# Minibinder design against a MerR family transcriptional regulator

The target is a MerR family transcriptional regulator from Pseudomonadota, possibly a single domain of the protein.

Target sequence: MDLVQASDAIRLSGLTAHQLREWCGRRAVVAPDVPAAGRGRHALFSWQTILSLRVLNELHDRFGIEIIVWRPAIGHCQKIFRQSSFPALWGTSIVFPSTNDAVLVRASEKLELGAHVALPLDPHLRALALDKAAPPELQLPLFAAIEVRR

Starting binder sequence: DAEEAWLLGIIAMFKRSIKRTIRKIKKNLKKLKKAGGEEAEDIKFAIKANLVQLKLSIKMLKMVKGDYREAVRRRKRRERQ

Predicted starting complex, target first:
Amino acid sequence: MDLVQASDAIRLSGLTAHQLREWCGRRAVVAPDVPAAGRGRHALFSWQTILSLRVLNELHDRFGIEIIVWRPAIGHCQKIFRQSSFPALWGTSIVFPSTNDAVLVRASEKLELGAHVALPLDPHLRALALDKAAPPELQLPLFAAIEVRR
Amino acid sequence: DAEEAWLLGIIAMFKRSIKRTIRKIKKNLKKLKKAGGEEAEDIKFAIKANLVQLKLSIKMLKMVKGDYREAVRRRKRRERQ
């Protein structure tokens, strides 16, 4: 799996360049996997970090969340993704029972969390797997994986 | 079994990625011995990036091997029934 620079991270996450600088830099809501280290040594991003940015972008665009309020929940989400393989995420949702927590659940699993926000991951994983800059592990026989999981 | 075959493919891919990343680190360490100034800083940054990538690849390989073992156990349970 190859780390990517900001131009690929922008395209893959759906963020604007301004949003990436703001959310990964100034506000530090989602940290790059390798921070920038001076001129010409740009920040680098894993697909797990980019998936976290896609989740944040969806929360922002669809639900109008206040980013600072949700920072702890997004932090938990990023930790979960950094500890997950690509196959393990298929058929799951990232679920936010509050602005301070995130849990990974199977999409078919009944939720007994009261009011919550649940975001299916398959659309995001598919978008990452189909991009020309997709990490190699995402380009392996996706049809077989989708068929087995669903 | 399609799940087992898919997981084995991912395992093989991570093994290749780990070998490739280790080769990159070795090459960059050789270059660093000859470099100074900004070139040396660029090489140090590349090594740092290679180490982050290596750590991620090793972690993911471990997890996918676990996923494979679980898939094999599920198949064997089905075959005993």

All structures and binding effects described here are computed, not measured.

## Round 1: F45→I

When F45→I is introduced into the starting design, predicted binding is greatly weakened. F45, on the binder's second helix, lies against target V34, A37 and R41. With isoleucine there, the binder has no reliable modelled placement, so no new contacts can be described. A side chain that branches close to the backbone may fit this stretch of the target poorly. F45 stays.

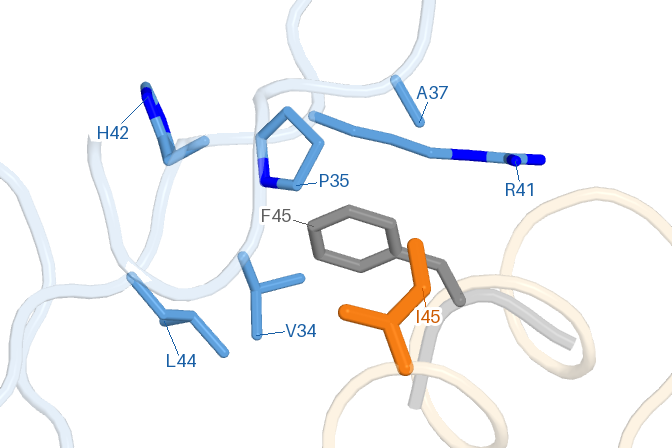
F45→I with target V34, P35, A37, R41, H42 and L44, showing the old side chain in gray, the new one in orange and target residues in blue. Dashes in these pictures mark polar contacts in a single prediction; a bond that most other predictions lack is treated as absent in the text.

## Round 2: L56→A

If the binder is edited by L56→A, it is expected to bind less strongly. Leucine at this second-helix position rests on target M1. Alanine still touches M1, but farther along the helix, binder M63 loses contact with target S84. The leucine's bulk probably helps seat the helix on the target, and it is retained.

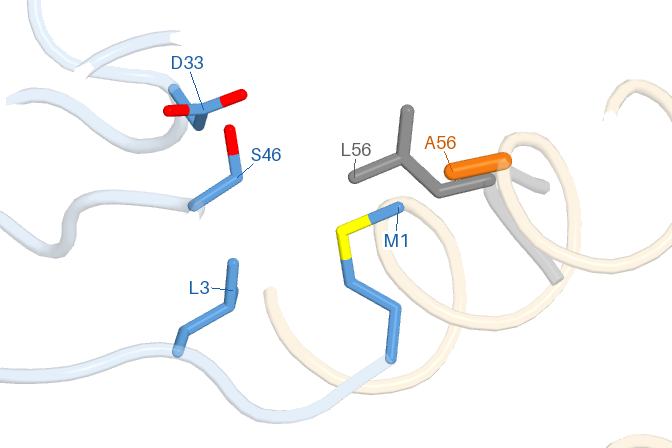
L56→A with target M1, L3, D33 and S46.

## Round 3: L7→V

With L7→V, binding holds steady, per the model. L7, on the binder's first helix, sits against target P87, whereas the shorter valine makes no consistent contact with the target. This particular hydrophobic contact therefore seems to contribute little. The mutation is not carried forward.

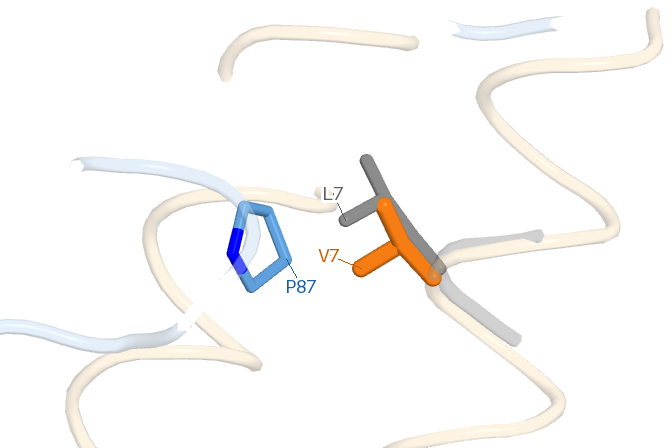
L7→V beside target P87.

## Round 4: A2→L

In this binder, A2→L does not appreciably alter predicted binding. Alanine, near the start of the first helix, only grazes target V148, and leucine does the same. The added hydrophobic bulk apparently finds little to bury itself against, and the starting design remains the best design so far.

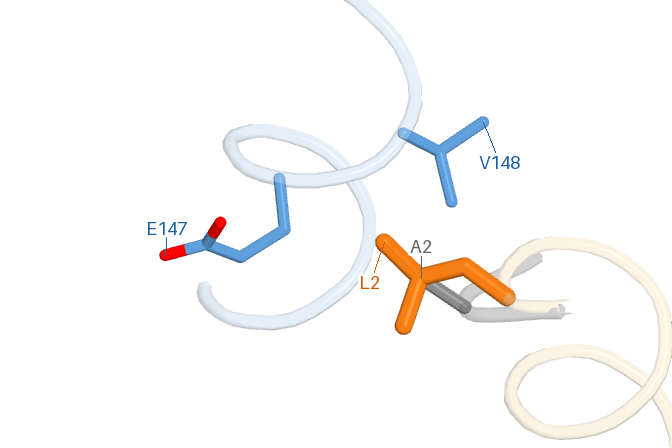
A2→L with target E147 and V148.

## Round 5: D42→E

When D42→E is introduced, modelled binding is weakened. D42, on the binder's second helix, forms a salt bridge with target R41. Glutamate has the same charge, yet only brushes target R39 and R41. Its extra methylene may place the carboxylate awkwardly, although the lost bridge need not be the cause of the decline. D42 stays.

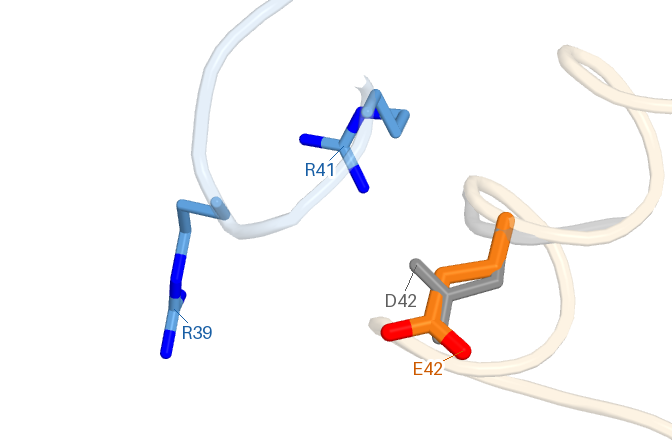
D42→E with target R39 and R41.

## Round 6: F14→Y

If the binder carries F14→Y, it is predicted to bind more strongly. F14, on the first helix, lies against target E137. Tyrosine gives up that contact and just reaches target W47. Meanwhile, binder Q53 exchanges a hydrogen bond to the backbone of target M1 for packing against target D2.

These changes do not clearly explain the gain, which may reflect a small shift in how the binder sits. F14→Y is carried forward in the new best design so far.

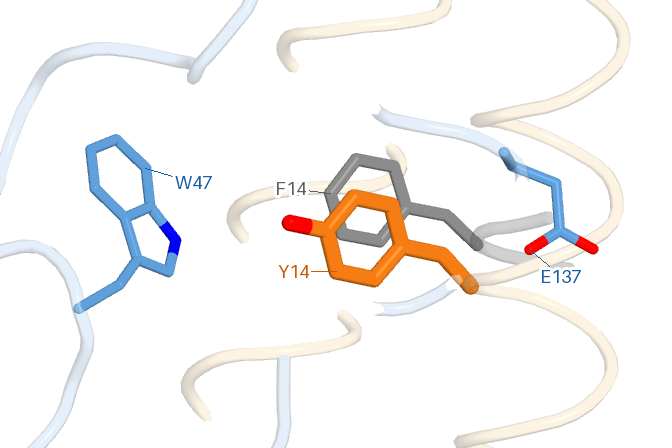
F14→Y with target W47 and E137.

## Round 7: Y14→I

With Y14→I, computed binding holds steady. Isoleucine trades the tyrosine's light touch on target W47 for packing against target E137. Elsewhere, binder W6 gains a hydrogen bond to the backbone of target Q139, binder I10 meets that same residue, and binder Q53 hydrogen bonds to target D2. Binder M13 loses its contact with E137, and binder R20 its salt bridge with D2.

The gains and losses may offset one another, and neither a ring nor a hydroxyl seems essential at position 14. Y14 stays.

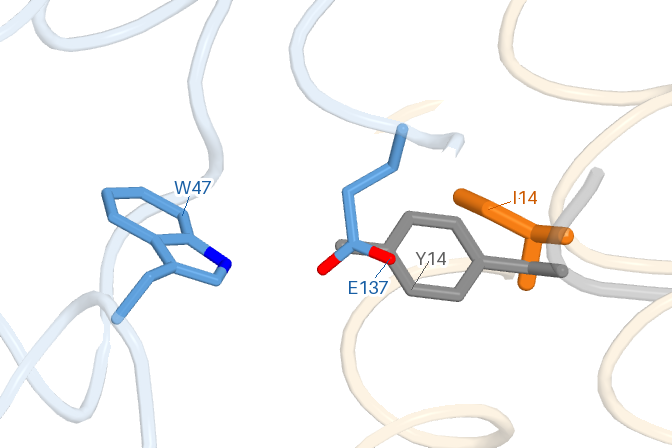
Y14→I with target W47 and E137.

## Round 8: V52→L

In this binder, V52→L makes no real difference to predicted binding. V52, on the second helix, nestles against target L3, D33 and V34. Leucine keeps L3 and D33 but leaves V34. The patch appears to accept either aliphatic side chain without rewarding the larger one, and V52 is retained.

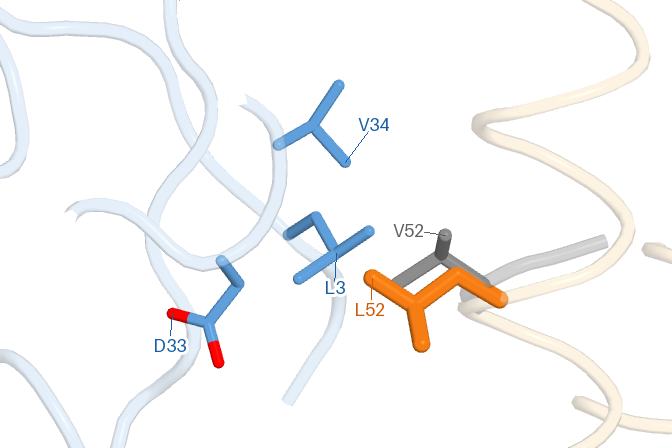
V52→L with target L3, D33 and V34.

## Round 9: M60→T

When M60→T is introduced into the best design so far, predicted binding is weakened. M60, on the second helix, rests on target S84, while threonine rests on the neighboring S85. On the binder's first helix, W6 gains a hydrogen bond to the backbone of target Q139, and Y14 packs against and hydrogen bonds to target E137, which M13 no longer touches.

Threonine may give up methionine's packing without compensating locally, since its hydroxyl finds no hydrogen-bond partner on the target. The mutation is dropped.

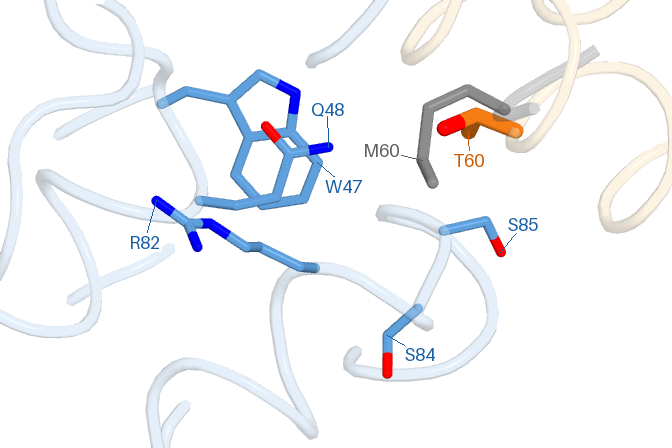
M60→T with target W47, Q48, R82, S84 and S85.

## Round 10: K59→N

If the binder is edited by K59→N, it is expected to bind about as strongly. K59, on the second helix, hydrogen bonds to the backbone of target R82, and asparagine preserves that bond. A neutral hydrogen-bond donor thus seems to serve as well as a longer, charged one. K59 stays.

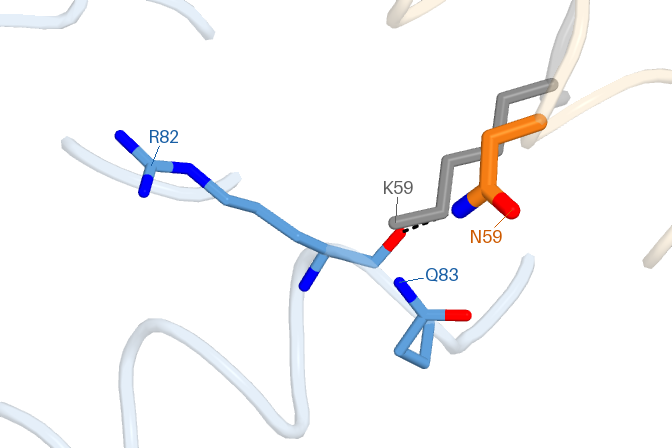
K59→N with target R82 and Q83.

## Round 11: M60→K

With M60→K, binding drops sharply, per the model. Where methionine lies against target S84, lysine reaches target Q48 and hydrogen bonds to the backbone of target F81, R82 and S84. Binder Y14 gains contact with target E137, and binder Q53 loses its packing against target D2.

The new hydrogen bonds make this outcome hard to read from contacts alone. One possibility is that they do not repay the cost of confining a positive charge near target R82. The mutation is not kept.

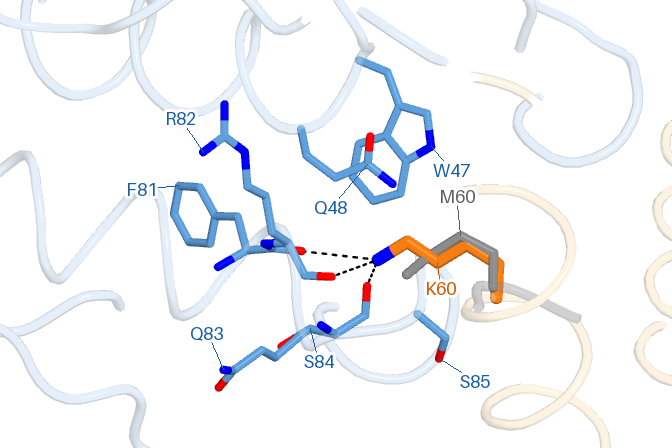
M60→K with target W47, Q48, F81, R82, Q83, S84 and S85.

## Round 12: M60→D

In this binder, M60→D boosts predicted binding. Aspartate replaces methionine's contact on target S84 with hydrogen bonds to target W47 and Q48. Farther along the second helix, binder M63 now also meets target S85, and binder V64 settles against target P87.

A short carboxylate is a good acceptor for tryptophan and glutamine NH groups, and it may let the helix sit closer. Given the threonine and lysine results, the site seems to favor this specific chemistry over polarity in general. M60→D joins F14→Y in the best design so far.

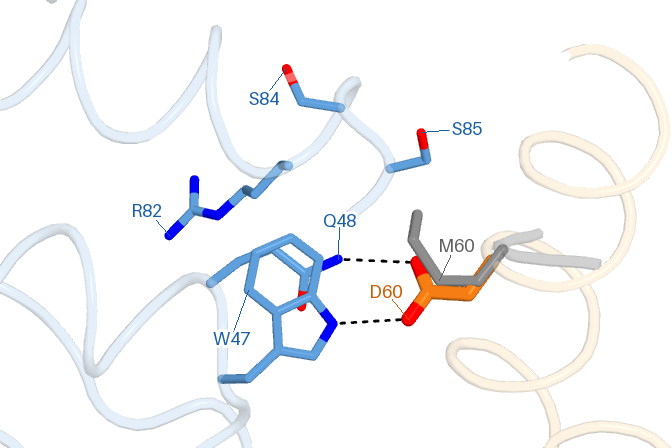
M60→D with target W47, Q48, R82, S84 and S85.

## Round 13: E41→V

When E41→V is introduced, modelled binding is left essentially unchanged. Binder E41, on the second helix, makes only glancing contact with target R41 despite their opposite charges. Valine packs against that arginine, but the nonpolar contact seems worth no more than the loose association it replaces. E41 stays.

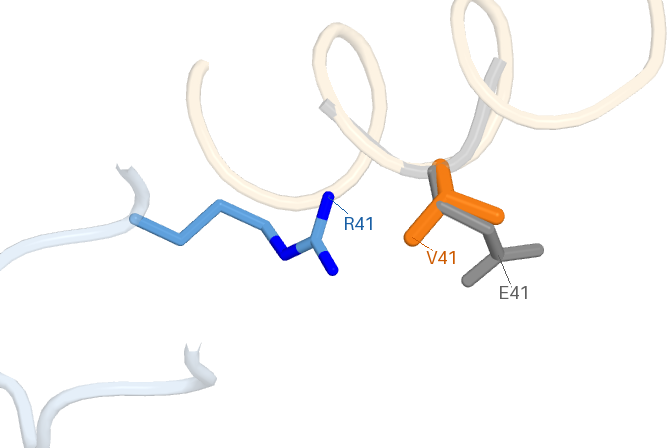
Binder E41→V beside target R41.

## Round 14: R20→P

If the binder carries R20→P, it is predicted to bind about as strongly. R20, on the first helix, forms a salt bridge with target D2. Proline has no lasting target contact, and binder S17 also loses its hydrogen bond to D2. These polar links appear dispensable. Proline generally disrupts helices, so the neutral result is no reason to favor it, and R20 is retained.

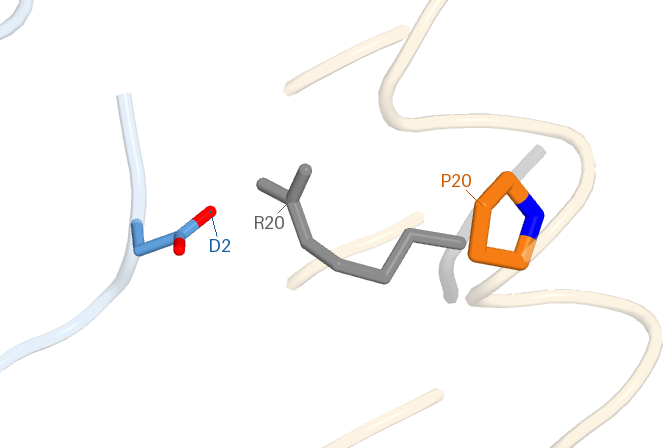
R20→P beside target D2.

## Round 15: F45→M

With F45→M, computed binding holds steady. The phenylalanine's packing against target V34, A37 and R41 shrinks to a faint contact with A37. Binder E38 loses its salt bridge with target R41 and binder V52 leaves target L3, while binder E3 and W6 both gain contact with target I146.

The aromatic ring is apparently not required. Flexible, unbranched methionine may adapt where isoleucine cannot, though round 1 uses a design without Y14 and D60, so the comparison is imperfect. F45 stays.

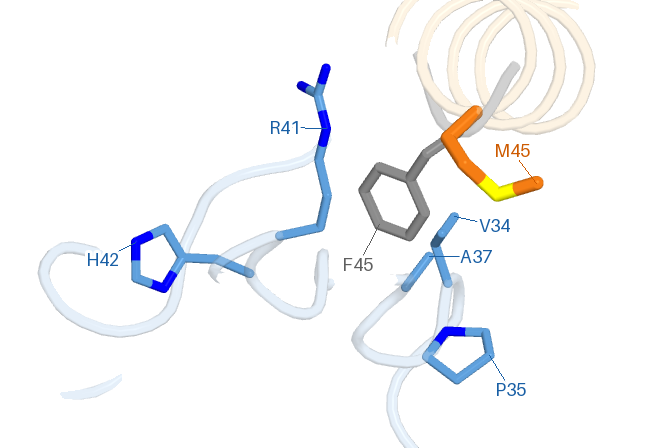
F45→M with target V34, P35, A37, R41 and H42.

## Round 16: A2→L

In this binder, now carrying Y14 and D60, A2→L again leaves predicted binding about the same. Here alanine skims target P141 and A144, and leucine makes firmer contact with A144. As in round 4, extra bulk at this tip of the first helix seems to add little. The mutation is not carried forward.

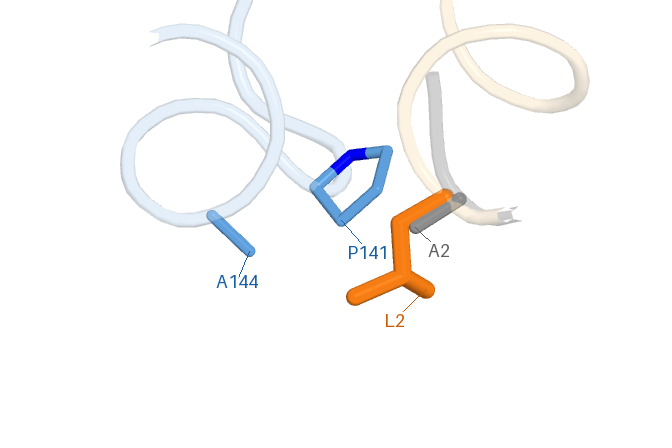
A2→L with target P141 and A144.

## Round 17: D42→G

When D42→G is introduced, predicted binding is essentially unchanged. Glycine cannot form the aspartate's salt bridge with target R41 and makes only marginal contact with it. The bridge therefore seems unnecessary in this design. The decline in round 5 may owe more to accommodating the longer glutamate, although the designs also differ elsewhere. D42 stays.

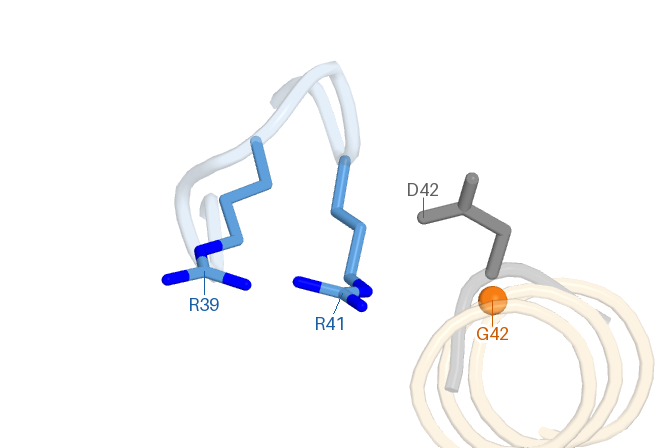
D42→G with target R39 and R41.

## Round 18: W6→L

If the binder is edited by W6→L, it is expected to bind less strongly. W6, on the first helix, sits among target F86, P87, W90, L140, P141 and A145, and hydrogen bonds to the target backbone at E137, L138 and Q139. Leucine keeps only the packing against L140 and P141, and binder V64 also loses contact with target P87.

Leucine is probably too small to span this hydrophobic site, and it lacks the indole's hydrogen-bond donor. W6 is retained.

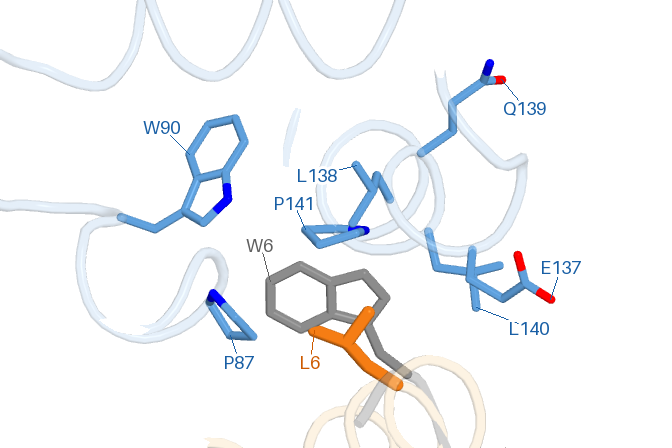
W6→L with target P87, W90, E137, L138, Q139, L140 and P141.

## The resulting design

The best design overall carries F14→Y + M60→D. It is predicted to bind far better than the starting design, and its interface is modelled with confidence.

Final binder sequence: DAEEAWLLGIIAMYKRSIKRTIRKIKKNLKKLKKAGGEEAEDIKFAIKANLVQLKLSIKDLKMVKGDYREAVRRRKRRERQ

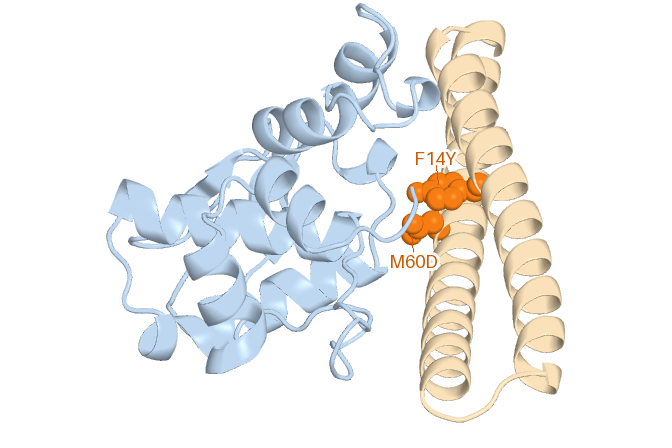
The whole final complex, with the target in pale blue, the binder in pale orange and the side chains changed by F14→Y + M60→D as orange spheres.

## What this target wants from a binder

On the binder's first helix, the predictions favor tryptophan at position 6, where a large aromatic side chain can fill the site around target F86, P87, W90, L140 and P141 and hydrogen bond to nearby backbone. At position 14, tyrosine is favored over phenylalanine, and isoleucine does about as well as tyrosine, for reasons the contacts leave unclear.

On the second helix, the predictions favor aspartate at position 60, accepting hydrogen bonds from target W47 and Q48. They also favor the bulk of leucine over alanine at position 56, near target M1 and D33. Position 45, facing target V34, A37 and R41, accepts phenylalanine or methionine.

Other positions look more forgiving. Position 52 takes valine or leucine, position 59 takes either hydrogen-bond donor tried, and the mutations at 2, 7 and 41 change little. The salt bridges from binder R20 and D42 can each be lost without a clear predicted cost.

The predictions argue most strongly against isoleucine at 45 and lysine at 60. They also disfavor threonine at 60, glutamate at 42, and shrinking W6 to leucine or L56 to alanine.